The surface covered by this nanobody centres on a stretch of loop, flanked by helical patches that mix hydrophobic and charged side chains. It belongs to an anti-sigma factor antagonist from Flavobacteriales.

Target sequence: MSIEYTKQIENDIAVIKLVGKIIENQDGDGLLDEVDECTANGTNNFILNLKRLDYINSSGLNTFISILTKSRNAGGDTILCGINEKVSKLFLITKLNTLFTIVDNEQDAQNIFSKKLNI

Starting nanobody: QVQLVESGGGLVQAGGSLRLSCAASGRTFSILSMAWFRQAPGKEREFVAAVNINGYTRYADSVKGRFTISRDNAKNTVFLQMNSLKPEDTAVYYCAASDFNYYTSSESRFNYWGQGTQVTVSS

Modelled complex:
Amino acid sequence: MSIEYTKQIENDIAVIKLVGKIIENQDGDGLLDEVDECTANGTNNFILNLKRLDYINSSGLNTFISILTKSRNAGGDTILCGINEKVSKLFLITKLNTLFTIVDNEQDAQNIFSKKLNI
Amino acid sequence: QVQLVESGGGLVQAGGSLRLSCAASGRTFSILSMAWFRQAPGKEREFVAAVNINGYTRYADSVKGRFTISRDNAKNTVFLQMNSLKPEDTAVYYCAASDFNYYTSSESRFNYWGQGTQVTVSS
């Protein structure tokens, strides 16, 4: 089974909305291929919206780290929004709280990326 | 744990300036975002300004252009430069910090709080 998500390109930013639970029999290979296609097409900034994500295991966290690495290698970044208390605690225990910029909503992430692109 | 201590509050005339400081001690390497909130008598505590470890800043609309947040990571200190002060800025100002790299105005995202410093702006 694969990780459940939707993807939309807005203002040259890939908005990926994670849905449901990421558990042991779900893999991120399809999502990572989608991210590779985005960066190959010049879309290097990503928003991971976790608002509808109820649970995530260590494999799912590794998928998020891979997205961050891919986006940064392409000259962009990955910003998280919609993190709930349960997922927050897991980020703190695993020290992932230091890796990602975390915003309240997608508009805040769009504003950060807009500032970075300002000439 | 992290302890936050505010200073620099006081009485000032309208149109004047103050600079608040907040010194962090303890596990300061874990602090990834810092903010100022304020609470006037009889009102709810409200967001003023925030800065994350990446240097991204955020301001309440009521203080944009008048207040500037900055941080000195070497001194584990955050500052609030308050210019063009108005009587409506009268409040207790609280320093807040988070273990997460938040870009947020949400009070609930901050888990460390100072005791507050009084700012009084007379007309």

The target's loop residues include N97, T98 and F100 through D104, with S88, F91 and L92 in one helical patch and D108, I112, K115 and K116 in the other. Numbering is sequential along each chain, not by an antibody scheme. All structures and mutation effects here are computed predictions, not measurements. Each mutant is compared with the current lead, initially the starting nanobody.

Problem: What happens when N54P in CDR2 is combined with F100M in CDR3?

Solution: Predicted binding is stronger, and both mutations are kept. Proline gives up a hydrogen bond to target T101. Methionine retains the phenylalanine's contacts with target S88, L92 and N97 while trading I102 for F91. Binder N101 gains a backbone hydrogen bond with target N97, and binder I53 and N101 replace L32 against target T98. This mutant alone cannot divide the credit.

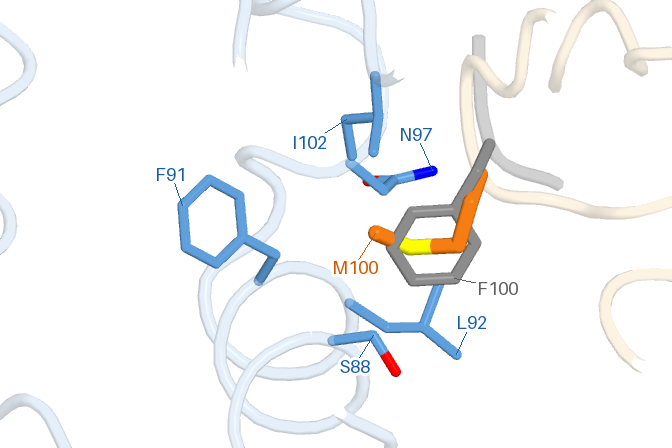
F100M is shown with the old side chain gray, the new one orange, and target S88, F91, L92, N97 and I102 blue. Throughout, dashed lines are the polar contacts of just the one model drawn; some don't hold up in repeat predictions, and the text doesn't count them.

Problem: How do S106F and R109N, both in CDR3, fare?

Solution: The modelled interaction gets far weaker, with no reliable placement of the nanobody. In the current lead, S106 only grazes target D104, whereas R109 forms a salt bridge with it and hydrogen-bonds to the backbone of target I83. Asparagine probably lacks the reach for these contacts, though the bulky phenylalanine may also interfere.

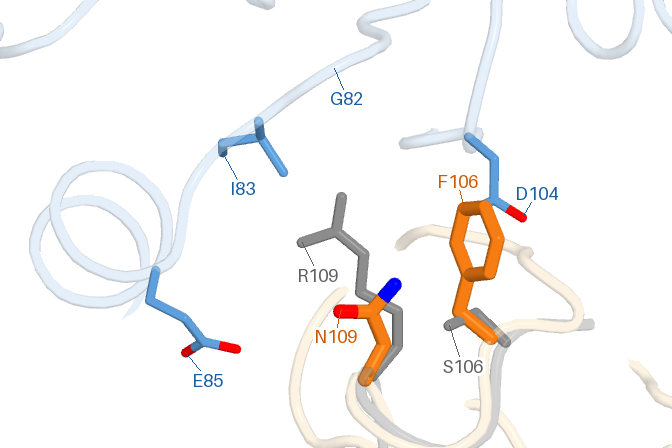
R109N and S106F are overlaid on the earlier design's pose, beside target G82, I83, E85 and D104.

Problem: What about D99S with T104F in the same loop?

Solution: The pair is predicted to weaken binding greatly, leaving the complex uncertain. Binder D99 rests against target L92 and bonds to N97 through its own backbone, which serine could also do. Phenylalanine, however, cannot reproduce the hydrogen bond from binder T104 to target D104, making it the likelier cause.

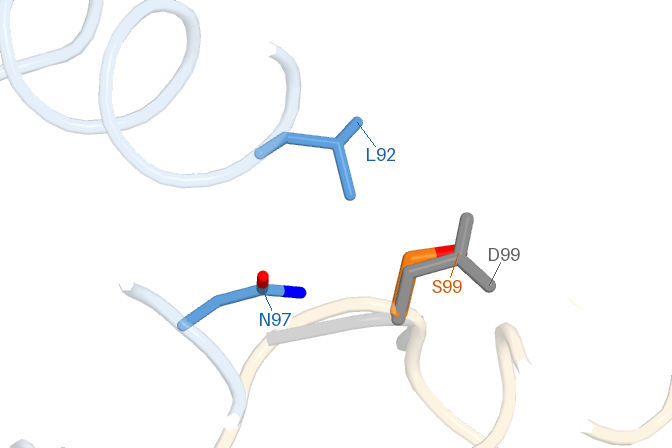
D99S appears beside target L92 and N97.

Problem: What does reversing one earlier mutation, with M100F, do?

Solution: This mutant is predicted to bind more weakly. The ring regains target I102 but loses F91. Because binder P54 stays, the comparison isolates an advantage for methionine, whose flexible chain may fit better against the hydrophobic helix surface.

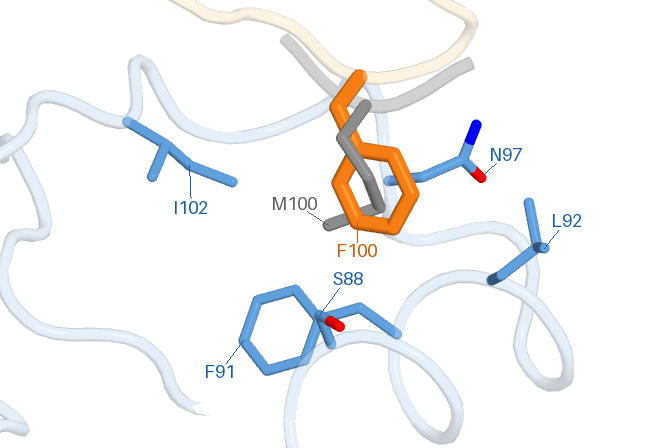
M100F is drawn among target S88, F91, L92, N97 and I102.

Problem: How does the interface respond to T104S alone?

Solution: Predicted binding is much weaker, and no dependable arrangement emerges. Serine retains the hydroxyl that threonine offers target D104, so that contact alone does not explain the loss. Perhaps threonine's branching methyl group holds the hydroxyl, or the loop, in position.

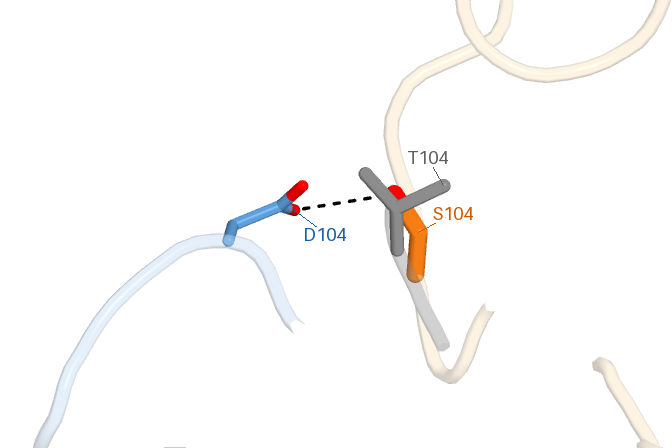
T104S is shown next to target D104.

Problem: What follows from R58K in CDR2 together with D99Y in CDR3?

Solution: The modelled interaction gets stronger, and this mutant becomes the current lead. Where arginine forms a salt bridge with target D108, lysine pairs with both D104 and D108. Tyrosine keeps the backbone bond to target N97 but loses contact with L92, and binder Y102 gains a hydrogen bond to target S88. Better charge pairing is a plausible reason, although either mutation could be responsible.

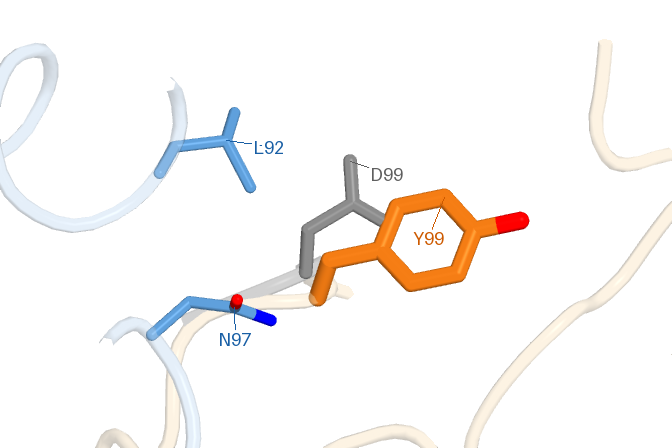
D99Y is pictured with target L92 and N97.

Problem: Suppose CDR3 takes two glutamines, N101Q and R109Q. What then?

Solution: Binding is predicted to weaken sharply, with no trustworthy docking. Binder N101 lies closely along the target loop, pairing backbones with N97 and I102 and hydrogen-bonding to T101 and the backbone of target F100. An extra methylene could disturb that fit. The shorter side chain at binder position 109 may also miss the backbone of target I83.

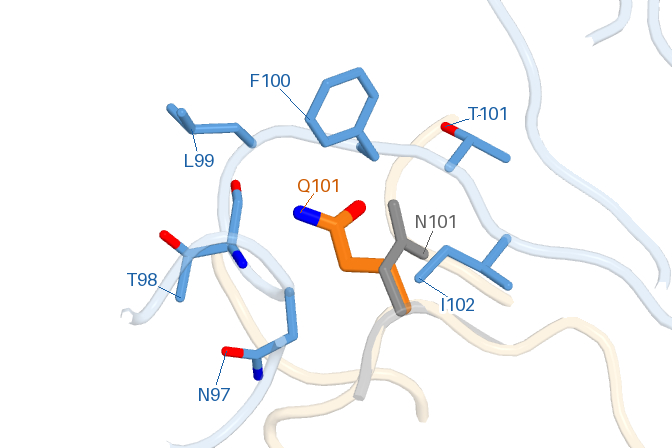
N101Q is shown along target N97, T98, L99, F100, T101 and I102.

Problem: What do the neighbouring mutations T104N and S105K do?

Solution: They are predicted to weaken binding severely, and the nanobody's position becomes unclear. Both original residues hydrogen-bond to target D104, S105 through its backbone. A lysine near an aspartate might seem attractive, but any benefit appears insufficient when threonine is replaced too.

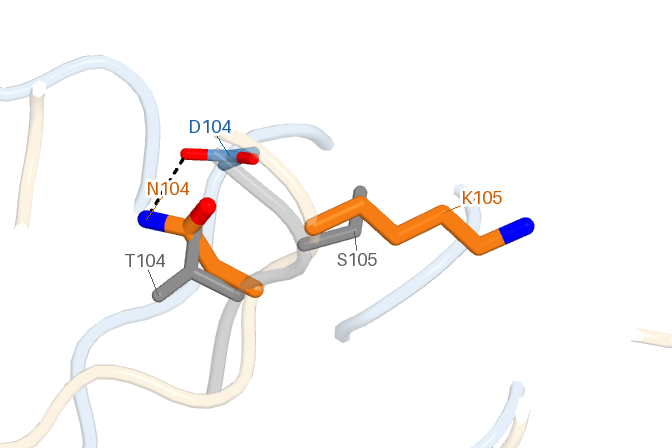
T104N and S105K appear with target D104.

Problem: How does CDR2 take N52L with I53P?

Solution: Predicted binding falls steeply, without a settled complex to inspect. In the current lead, N52 just brushes target T101 and I53 sits against target T98. Leucine removes a polar group and proline restricts the backbone, so either might reshape the loop.

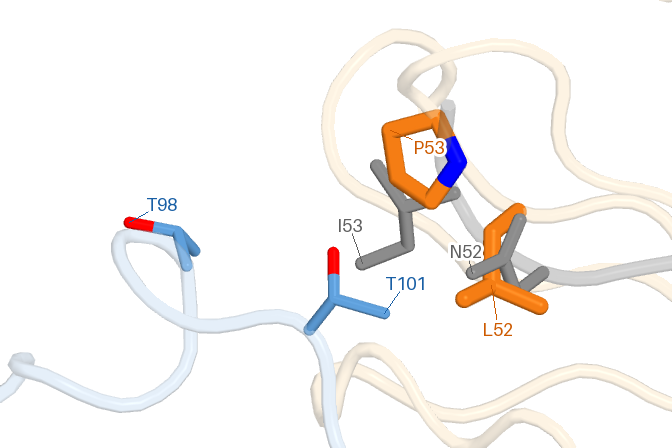
N52L and I53P are drawn near target T98 and T101.

Problem: What is the effect of T57R in CDR2 plus R109Y in CDR3?

Solution: The mutant is predicted to bind far more weakly. Binder position 57 loses its backbone hydrogen bond to target K115, and the arginine finds no consistent partner, perhaps because that helix already carries lysines. Tyrosine preserves the bond to the backbone of target I83 but removes a positive charge near target D104. Neither effect is isolated.

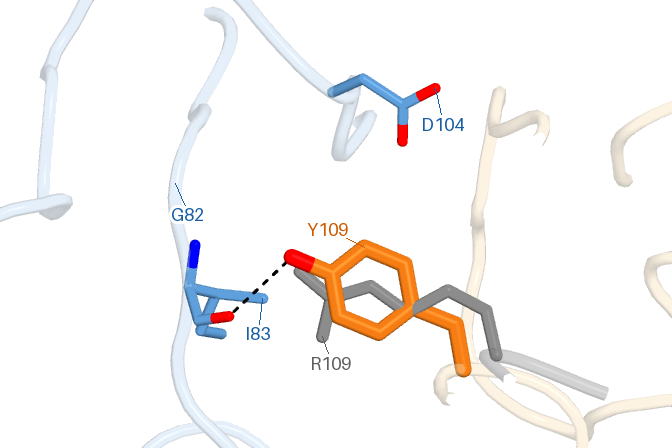
R109Y is shown beside target G82, I83 and D104.

Problem: Where do N52T and Y56S, both in CDR2, take the design?

Solution: The modelled interaction becomes much weaker, and its geometry is unresolved. Binder N52 has little contact with target T101, but the Y56 ring lies across target I112, K115 and K116. Serine is too small to cover that surface, which may account for much of the loss.

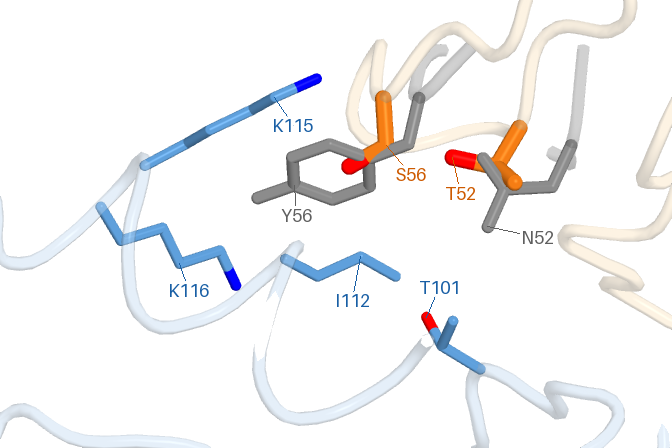
Y56S and N52T appear with target T101, I112, K115 and K116.

Problem: What happens with K58E in CDR2 and Y102N in CDR3?

Solution: Predicted binding is far weaker, with no credible placement. Glutamate would face the like charges of target D104 and D108, the lysine's salt-bridge partners. Asparagine also removes the tyrosine that leans on target I102 and hydrogen-bonds to S88. Both could be costly.

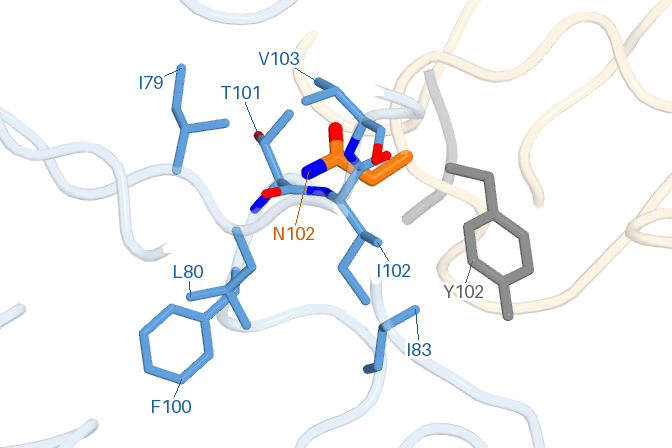
Y102N is overlaid on the earlier design's pose, among target I79, L80, I83 and F100 through V103.

Problem: And if those positions receive K58R and Y102D?

Solution: This pair is also predicted to weaken binding greatly, again leaving the complex undefined. Arginine preserves the positive charge and pairs with target D108 in earlier designs. Suspicion therefore falls mainly on exchanging the tyrosine's ring for a short acidic side chain, though that change is not tested alone.

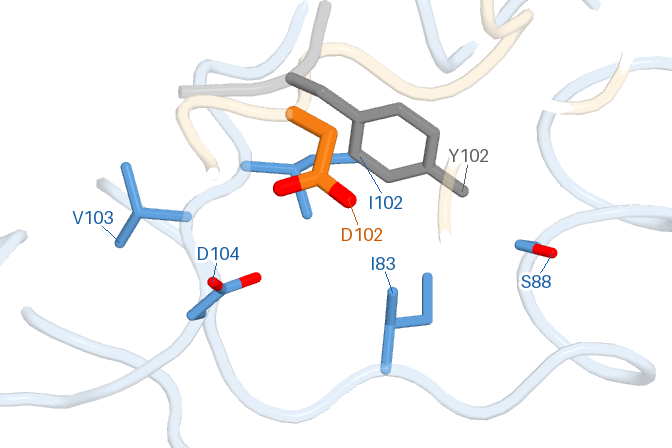
Y102D is drawn with target I83, S88, I102, V103 and D104.

Problem: What does Y103Q in CDR3 do by itself?

Solution: It is predicted to strengthen binding and is carried forward. Glutamine keeps the backbone pairing with target I102 and the contact with V103, while giving up D108 and I112. Binder N52 now hydrogen-bonds to target T101, binder N101 switches from T101 to the backbone of target T98, and binder K58 settles against target D108. The bond from binder T57 to target K115 disappears. A slimmer side chain may let its neighbours sit more favorably.

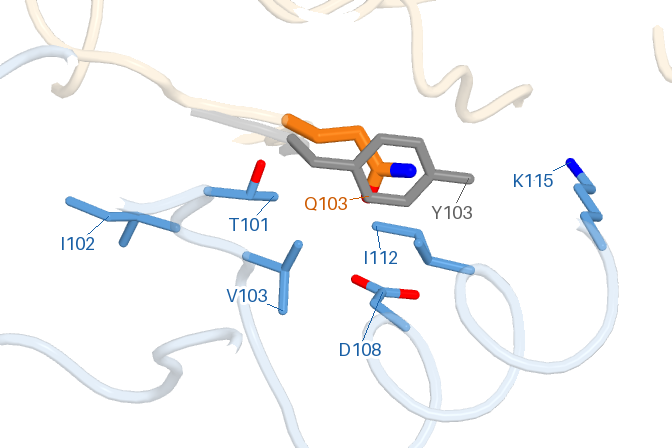
Y103Q is shown among target T101, I102, V103, D108, I112 and K115.

Problem: How does S106A in CDR3 compare?

Solution: Predicted binding is essentially unchanged, so the current lead keeps serine. Both side chains only skim target D104, suggesting that this hydroxyl contributes little.

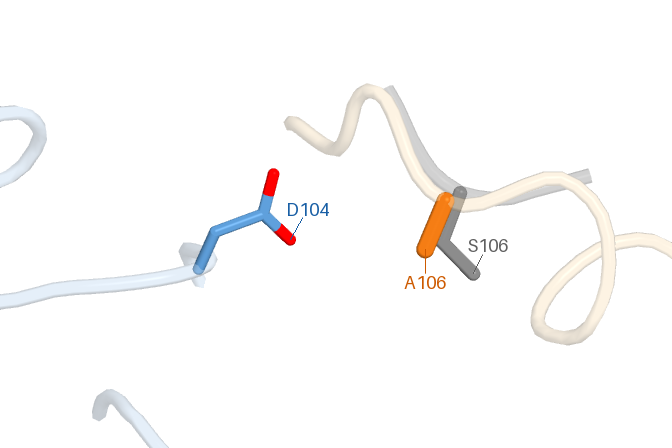
S106A appears beside target D104.

Problem: What comes of pairing Y99E with M100V?

Solution: The modelled interaction gets far weaker. Glutamate maintains the backbone bond to target N97, but valine loses the methionine's contacts with target F91 and L92 and scarcely reaches S88, N97 and I102. Binder N101 also loses its bond to the backbone of target T98. Valine seems too short, although the added negative charge may contribute.

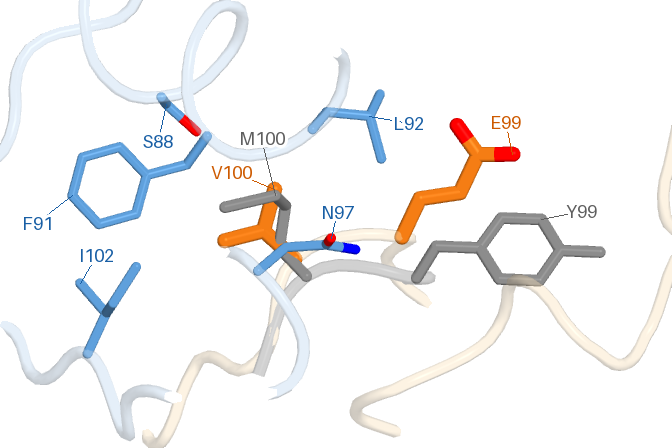
M100V and Y99E are pictured with target S88, F91, L92, N97 and I102.

Problem: What about two aromatic substitutions, M100W and R109F?

Solution: This mutant is predicted to bind much more weakly. Tryptophan touches all of methionine's partners plus target I102, while phenylalanine trades the backbone bond at target I83 for contact with S88. Binder N52 loses its bond to target T101, and binder N101 switches back to T101 from target T98. Binder L32 replaces I53 against T98, and binder Y102 meets target I83. The added packing apparently fails to offset what is disturbed.

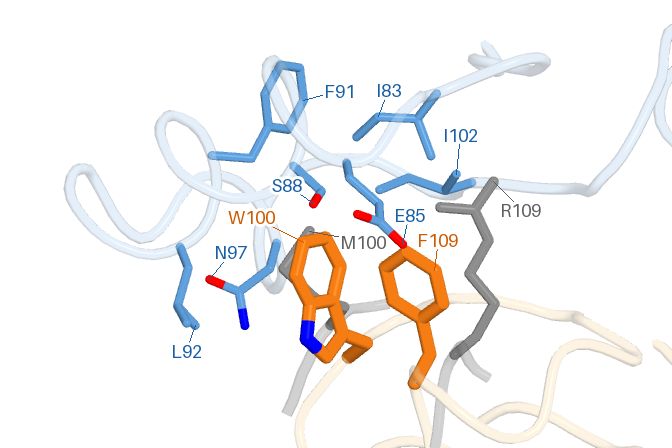
M100W and R109F are shown with target I83, E85, S88, F91, L92, N97 and I102.

Problem: How do I53M in CDR2 and T104I in CDR3 fare together?

Solution: Predicted binding weakens drastically, and the nanobody cannot be placed with confidence. Isoleucine retains threonine's branching but has no hydroxyl for target D104. Methionine may also alter the contact that binder I53 makes with target T98.

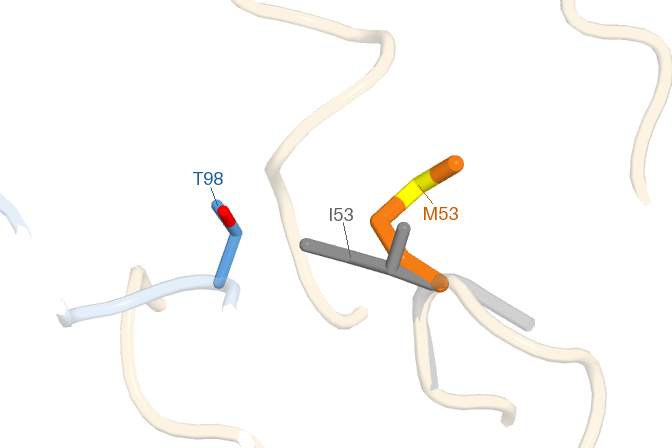
I53M is overlaid on the earlier design's pose, next to target T98.

The best design overall carries N54P, R58K, D99Y, F100M and Y103Q. It has a confidently modelled interface and is predicted to bind far more tightly than the starting nanobody.

Final sequence: QVQLVESGGGLVQAGGSLRLSCAASGRTFSILSMAWFRQAPGKEREFVAAVNIPGYTKYADSVKGRFTISRDNAKNTVFLQMNSLKPEDTAVYYCAASYMNYQTSSESRFNYWGQGTQVTVSS

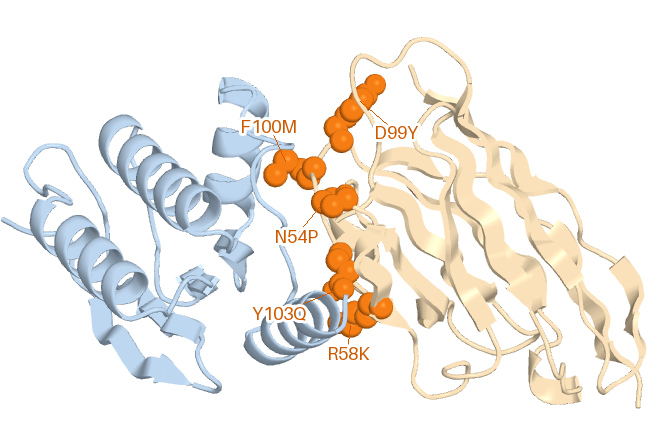
The whole final complex shows the target in pale blue and the binder in pale orange, with side chains that differ from the start as orange spheres.

What, then, does this target want from a binder? The predictions favor a CDR3 that follows the target loop through backbone hydrogen bonds from binder positions 99, 101 and 103, with asparagine retained at 101 and glutamine preferred to tyrosine at 103. Against target F91 and L92, they favor flexible methionine at binder position 100. The acidic target pair D104 and D108 suits a positive residue at binder position 58, and target D104 suits threonine at binder position 104, where even serine is predicted to be a poor substitute.

The predictions also favor keeping the binder's aromatic Y56 and Y102, hydrophobic I53, polar N52 and long, basic R109, although the evidence for these, as for N101 and K58, comes from paired mutations. They argue against acidic residues at binder positions 58 and 102, short or bulky aromatic side chains at 100, and added bulk that comes at the expense of hydrogen bonds along the target loop.